Scientist: The target is a DUF3052 domain-containing protein, with this sequence: MKSLISRLKLKNRDHIVVLNKPDDFEDELNALGLKEVLISESLIQTSCVGFAILFITSRQQLIDQMLTLLPKLDDDCVLWIAYPQKTSKALIVELYHDNAWDDLMDFWLKPVRQIEINANWNAMRFKKIDYVPLKKAT

The starting binder is a nanobody, numbered sequentially along its chain: QVQLVETGGGLVQAGGSLRLSCATSGFDIRLYGMGWYRQAPGKERELVASILPFGKTDYADSVKGRFTISRDNAKNTISLEMNSLKPDDTAVYYCNIVTPSGRGIENWGQGTQVTVSS

Backbone model:
Amino acid sequence: MKSLISRLKLKNRDHIVVLNKPDDFEDELNALGLKEVLISESLIQTSCVGFAILFITSRQQLIDQMLTLLPKLDDDCVLWIAYPQKTSKALIVELYHDNAWDDLMDFWLKPVRQIEINANWNAMRFKKIDYVPLKKAT
Amino acid sequence: QVQLVETGGGLVQAGGSLRLSCATSGFDIRLYGMGWYRQAPGKERELVASILPFGKTDYADSVKGRFTISRDNAKNTISLEMNSLKPDDTAVYYCNIVTPSGRGIENWGQGTQVTVSS
């Protein structure tokens, strides 16, 4: 199994944004021994985001956070949405349905790859959709 | 409640210019692709200009180089600057969201009539 650094694409980062960071992920970060990396837990001081992990436990939290995050994403950003493993009944059902990511698709973000962070959290990576299929209008 | 209000249309001579404006409410345009559509009599509505949440723009070949779409996120408005207008540009113009799948495009405003005389 690849390391968490490799799975999250953390190599060669000097700044990462980690929103709604849970305690067990703080333990993961400390164990990785990242050096010379600025870890921001808010967007107040950041105008351009090249790497972000957003932890969510509800669809509403995802929508609310995207209002401030989406305008700040770089074109080539690495964006992870982290969500609980299937042990949370009500919240997991919303996020594990076939159309759970439709809101992000409507925001021109497509899912690329799912990984496991740890026993409590999965993450889905998203990329910007950077073209418009003009023939699809109606 | 989602509302889309188009303004700025009118009668103009061929070669002339118009600037259309779209006031939006009930959603945050920062999260969506936005576009201008047009519908000429007897034709299907077609997307002619779009601007993605990340700033990229695209245009139908028939208007490329003549039309410019822009957005003002602070005012929740989308604009279409139309130059070198041709009689073939005569249509009702509408603004709306643009999604990769075309899904979710259900609310339309009244539109604004653009008429280009020869």

What is the site like?

Colleague: It is largely hydrophobic. The target's helices supply I63, M66, L67, L70, P71, M105, D106 and F107, its strands L109 and K128, and its loops W108, I129, D130, V132, P133 and L134. The structures, and the binding outcomes judged from their interfaces, are computed rather than measured.

Scientist: What does G102R in the binder's CDR3 do?

Colleague: It is predicted to improve binding and becomes the best design so far. The starting nanobody cannot be placed reliably on the target, whereas this variant can. R102 makes no consistent contact, so the contacts don't explain the gain.

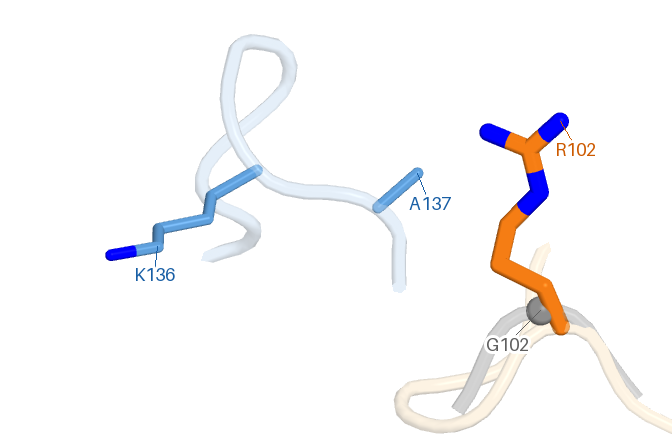
G102R near target K136 and A137, with the old side chain in gray, the new one in orange and target residues in blue. Dashes in these pictures mark polar contacts in a single prediction; some don't hold up in repeat predictions, and the text doesn't count them.

Scientist: With R102 kept, what about R30L in CDR1?

Colleague: It ranks far worse. R30 only grazes target L70, yet with leucine the binding mode becomes uncertain. So faint a contact hardly accounts for the loss.

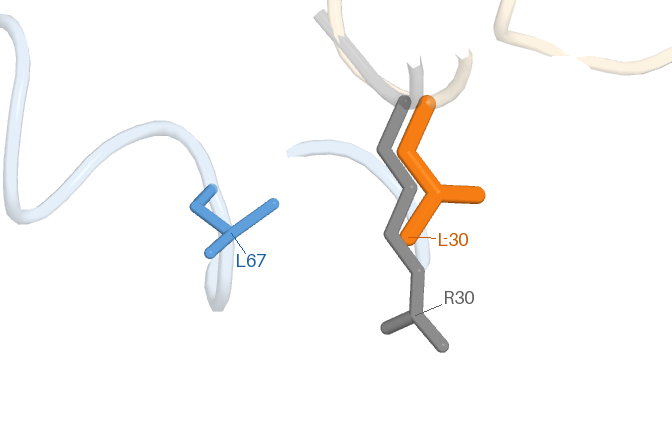
R30L, shown with target L67.

Scientist: And Y32V, in the same loop?

Colleague: That is a poorer predicted binder. Y32 rests against target D106 and F107, and the valine variant has no clear placement. A short, branched side chain probably cannot cover what the ring does.

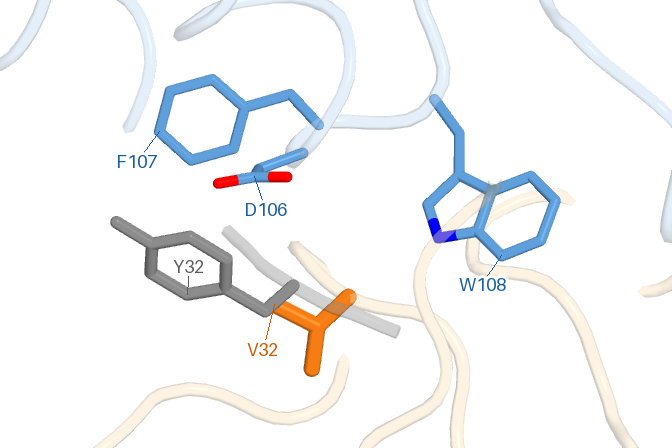
Y32V beside target D106, F107 and W108.

Scientist: How does F54Y in CDR2 fare?

Colleague: Predicted binding is much weaker. F54 lies against target L70, W108 and K128, and adding a hydroxyl leaves the complex poorly defined. That group may be hard to accommodate where the ring sits.

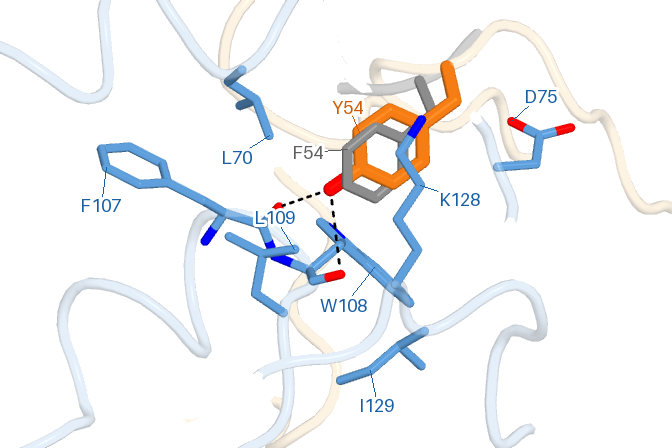
F54Y with target residues including L70, W108 and K128.

Scientist: What about P53A next door?

Colleague: It ranks far worse. P53 sits against target W108, and alanine gives no dependable pose. Proline may both supply a contact and hold CDR2 in shape.

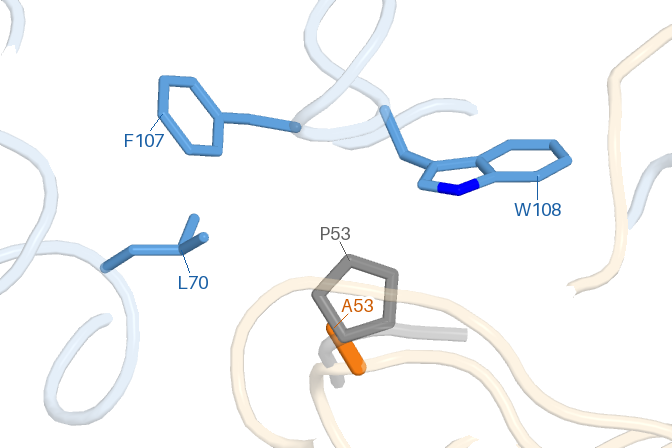
P53A with target L70, F107 and W108.

Scientist: What happens with G33L/L52M/V98F, one swap in each CDR?

Colleague: Together they are predicted to impair binding greatly. All three original residues meet target W108: G33 lightly, L52 by packing that extends to target V132, and V98 by packing and a backbone hydrogen bond. The variant has no settled position. Crowding around the tryptophan is plausible, but no single swap can be blamed.

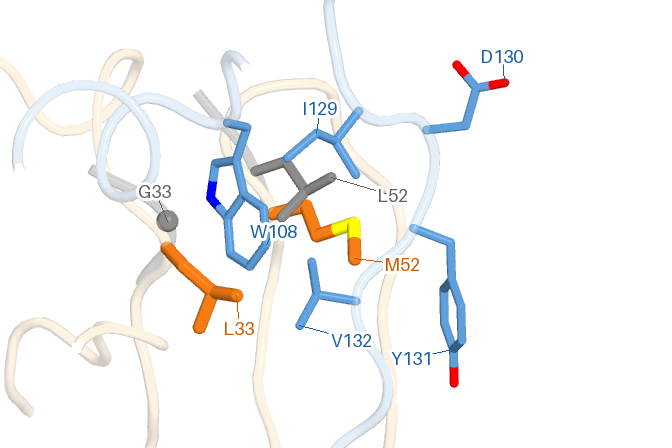
L52M and G33L with target W108 and I129 through V132.

Scientist: And F54E?

Colleague: It ranks about the same, and F54 stays. Glutamate gives up the ring's contacts with target L70, W108 and K128 and forms no lasting ones. The ring therefore seems dispensable here. Perhaps a flexible glutamate can turn toward solvent where a rigid tyrosine cannot, though the contacts don't establish that.

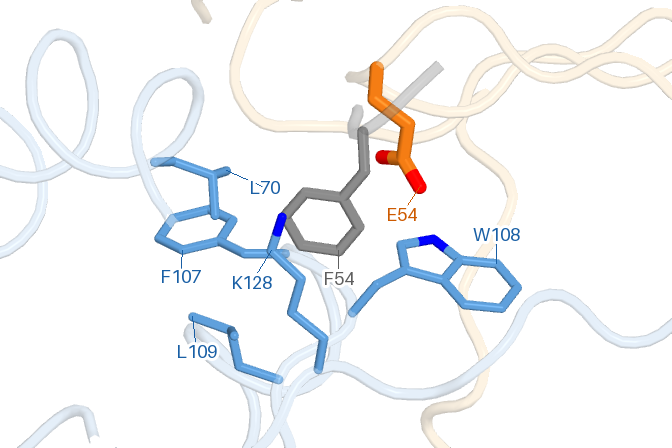
F54E with target L70, F107, W108, L109 and K128.

Scientist: What does Y32E do?

Colleague: It makes a much poorer predicted binder. The tyrosine's packing on target D106 and F107 gives way to an uncertain pose. Both replacements at this position remove the ring, and glutamate may also be repelled by target D106.

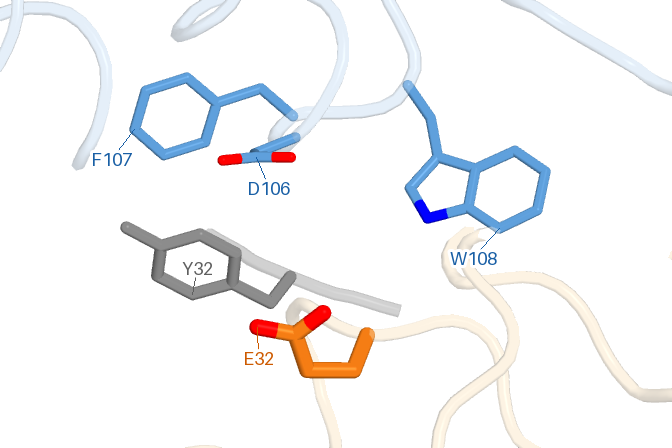
Y32E beside target D106, F107 and W108.

Scientist: How about D28S/K56D/P100L?

Colleague: That ranks far worse. Beforehand, binder D28 meets target L67, binder K56 brushes target D130 and Y131, and P100 in CDR3 nestles against target M105, W108 and I129. Afterward, no reliable arrangement emerges. Losing the proline or placing an acid near target D130 could hurt, but the effects aren't separated.

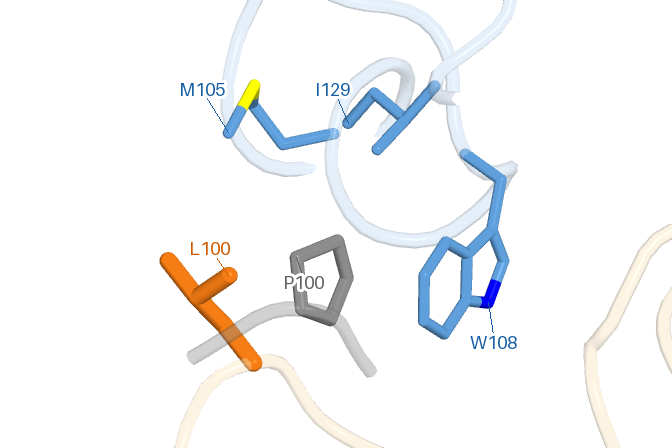
P100L with target M105, W108 and I129, the variant overlaid on the earlier design's pose.

Scientist: What about R102Q?

Colleague: Predicted binding is much weaker. Arginine has no steady partner on the target, yet glutamine, like the original glycine, leaves the nanobody's placement unclear. The positive charge may matter, although no contact shows how.

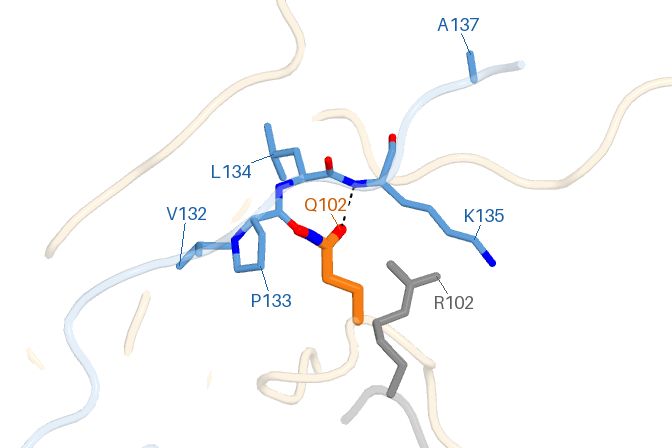
R102Q with target V132 through K135 and A137.

Scientist: And P53R?

Colleague: It is a far poorer predicted binder. Proline's contact with target W108 is replaced by no dependable pose. Since a small side chain and a long, charged one both do badly, proline's particular shape probably matters.

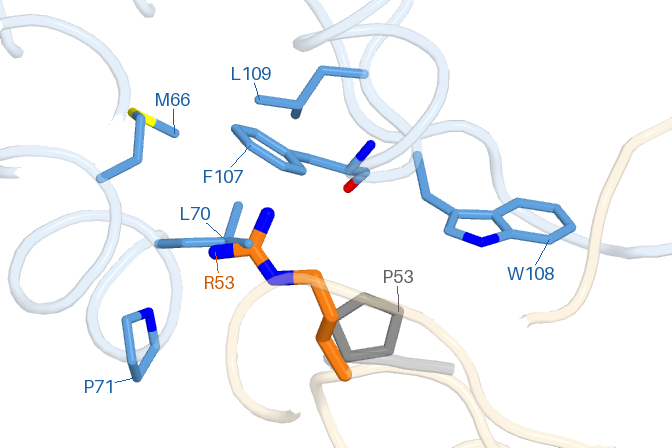
P53R overlaid on the earlier design's pose, with target residues including L70, F107 and W108.

Scientist: What does D58G in CDR2 do?

Colleague: Predicted binding is essentially unchanged, and the swap isn't kept. D58 skims target V132, while G58, in a shifted pose, lightly touches target Q60, I63, D64 and L67. Binder F54 loses its packing on target L70, and binder T99 its packing on target D106. Similar rankings can hide different geometries.

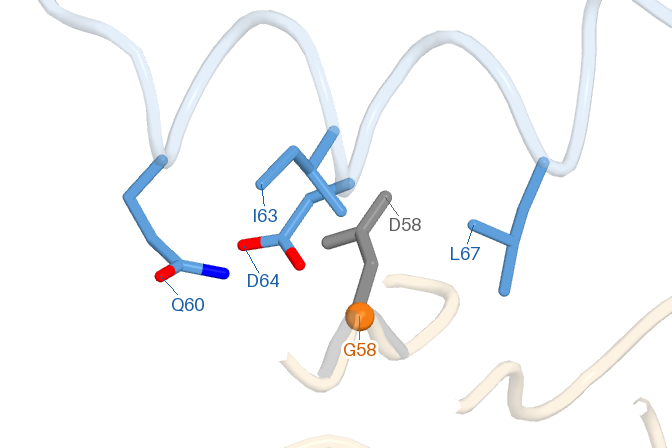
D58G with target Q60, I63, D64 and L67, the old binder overlaid on the new pose.

Scientist: How does K56Y fare?

Colleague: It ranks far worse. Lysine only brushes target D130 and Y131, but with tyrosine the binding mode is unresolved. A flexible positive side chain may suit the neighborhood of that aspartate, which would also fit the earlier variant containing K56D.

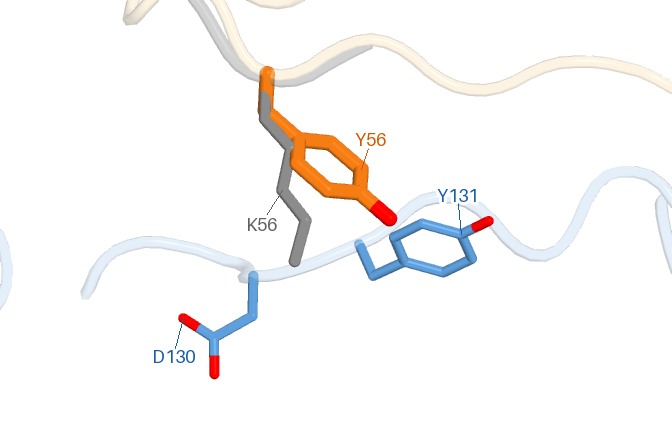
K56Y overlaid on the earlier design's pose, with target D130 and Y131.

Scientist: And Y59D, further along CDR2?

Colleague: It is predicted to impair binding. Y59 has no regular target contact. Aspartate just reaches target L134, while binder P100 loses its packing against target I129. The cost may be indirect, through a change in how the nanobody sits.

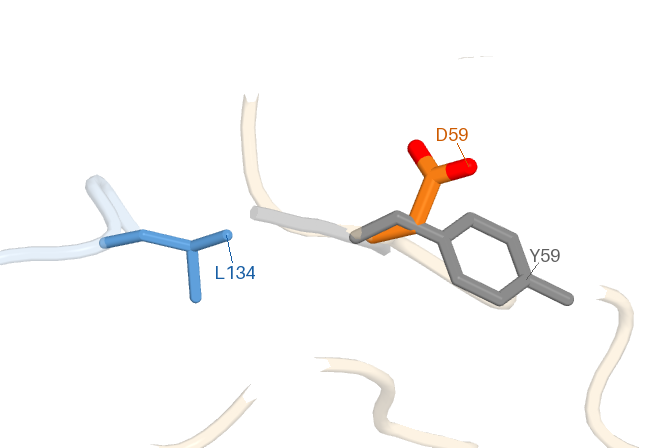
Y59D near target L134.

Scientist: What about S50I, also in CDR2?

Colleague: It ranks far better and joins G102R in the best design so far. Serine makes no persistent contact, whereas isoleucine packs against target W108 and Y131. The larger, nonpolar side chain probably fills space beside those rings, outweighing the loss of binder V98's packing on target W108.

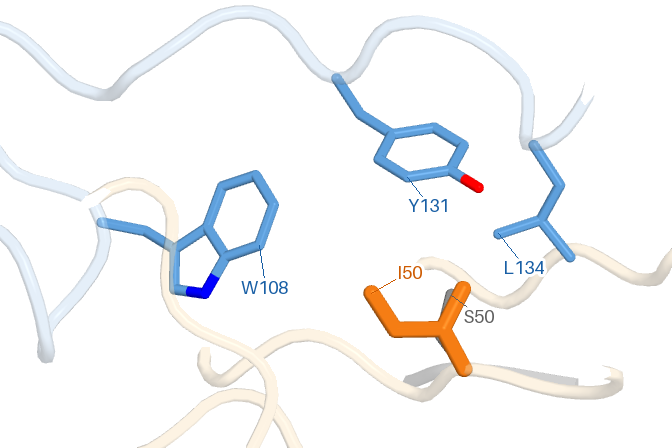
S50I with target W108, Y131 and L134.

Scientist: On that background, what does D28Y/R30L/T99Y do?

Colleague: Predicted binding is stronger, and all three swaps are kept. In CDR1, Y28 lies against target L67 as aspartate does before the swap, and L30 packs on target L67 and P71, where arginine only grazes L67 and L70. In CDR3, Y99 keeps threonine's packing on target D106 but loses its hydrogen bond.

Removing charges beside a hydrophobic helix may help, but no swap earns the credit alone. R30L by itself ranks far worse on the earlier background, so its effect seems to depend on I50, the accompanying swaps, or both.

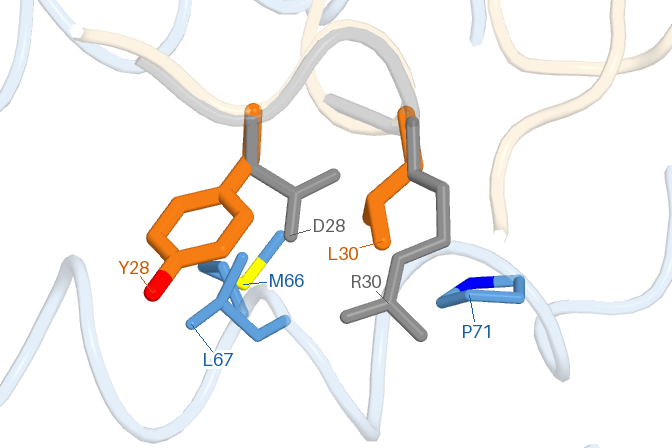
R30L and D28Y with target M66, L67 and P71.

Scientist: Which design is best overall?

Colleague: The one carrying D28Y/R30L/S50I/T99Y/G102R. It ranks far better than the start and has a confidently predicted interface. Its sequence is: QVQLVETGGGLVQAGGSLRLSCATSGFYILLYGMGWYRQAPGKERELVAIILPFGKTDYADSVKGRFTISRDNAKNTISLEMNSLKPDDTAVYYCNIVYPSRRGIENWGQGTQVTVSS

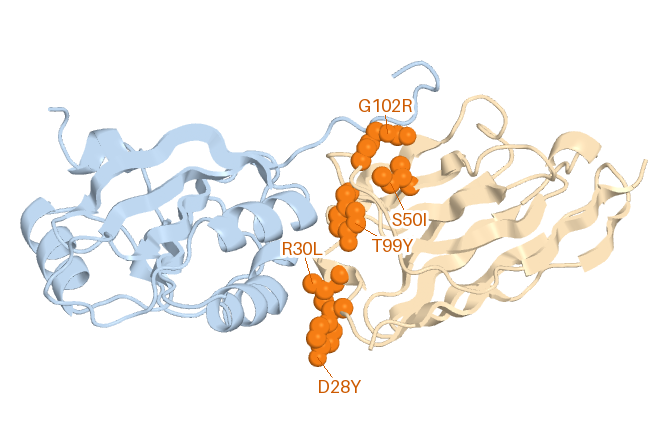
The whole final complex, with the target in pale blue, the binder in pale orange and side chains that differ from the start as orange spheres.

Scientist: So what does this target want from a binder?

Colleague: The predictions favor a close nonpolar fit around target W108, supplied by binder I50, L52, P53 and P100, with a backbone hydrogen bond from V98. Isoleucine at 50 is the clearest single gain. In the final design it also meets target V132 and L134, a patch shared with binder L47, L52 and D58.

Along the target's helical surface at M66, L67 and P71, they favor aromatic or aliphatic side chains, here binder Y28, L30 and L31, with L30 supported only in combination. Binder Y32 lays its ring against target D106 and F107, while binder Y99 packs on that aspartate and R103 forms a salt bridge with it. They also favor keeping binder K56, which ends up hydrogen bonding to the backbone of target D130, and R102 and Y59, despite their lack of steady contacts.

The predictions argue against replacing binder P53, putting valine or glutamate at 32, or changing 33, 52 and 98 together in a way that adds bulk near target W108. At binder position 54, phenylalanine and glutamate rank alike, but tyrosine is one to avoid.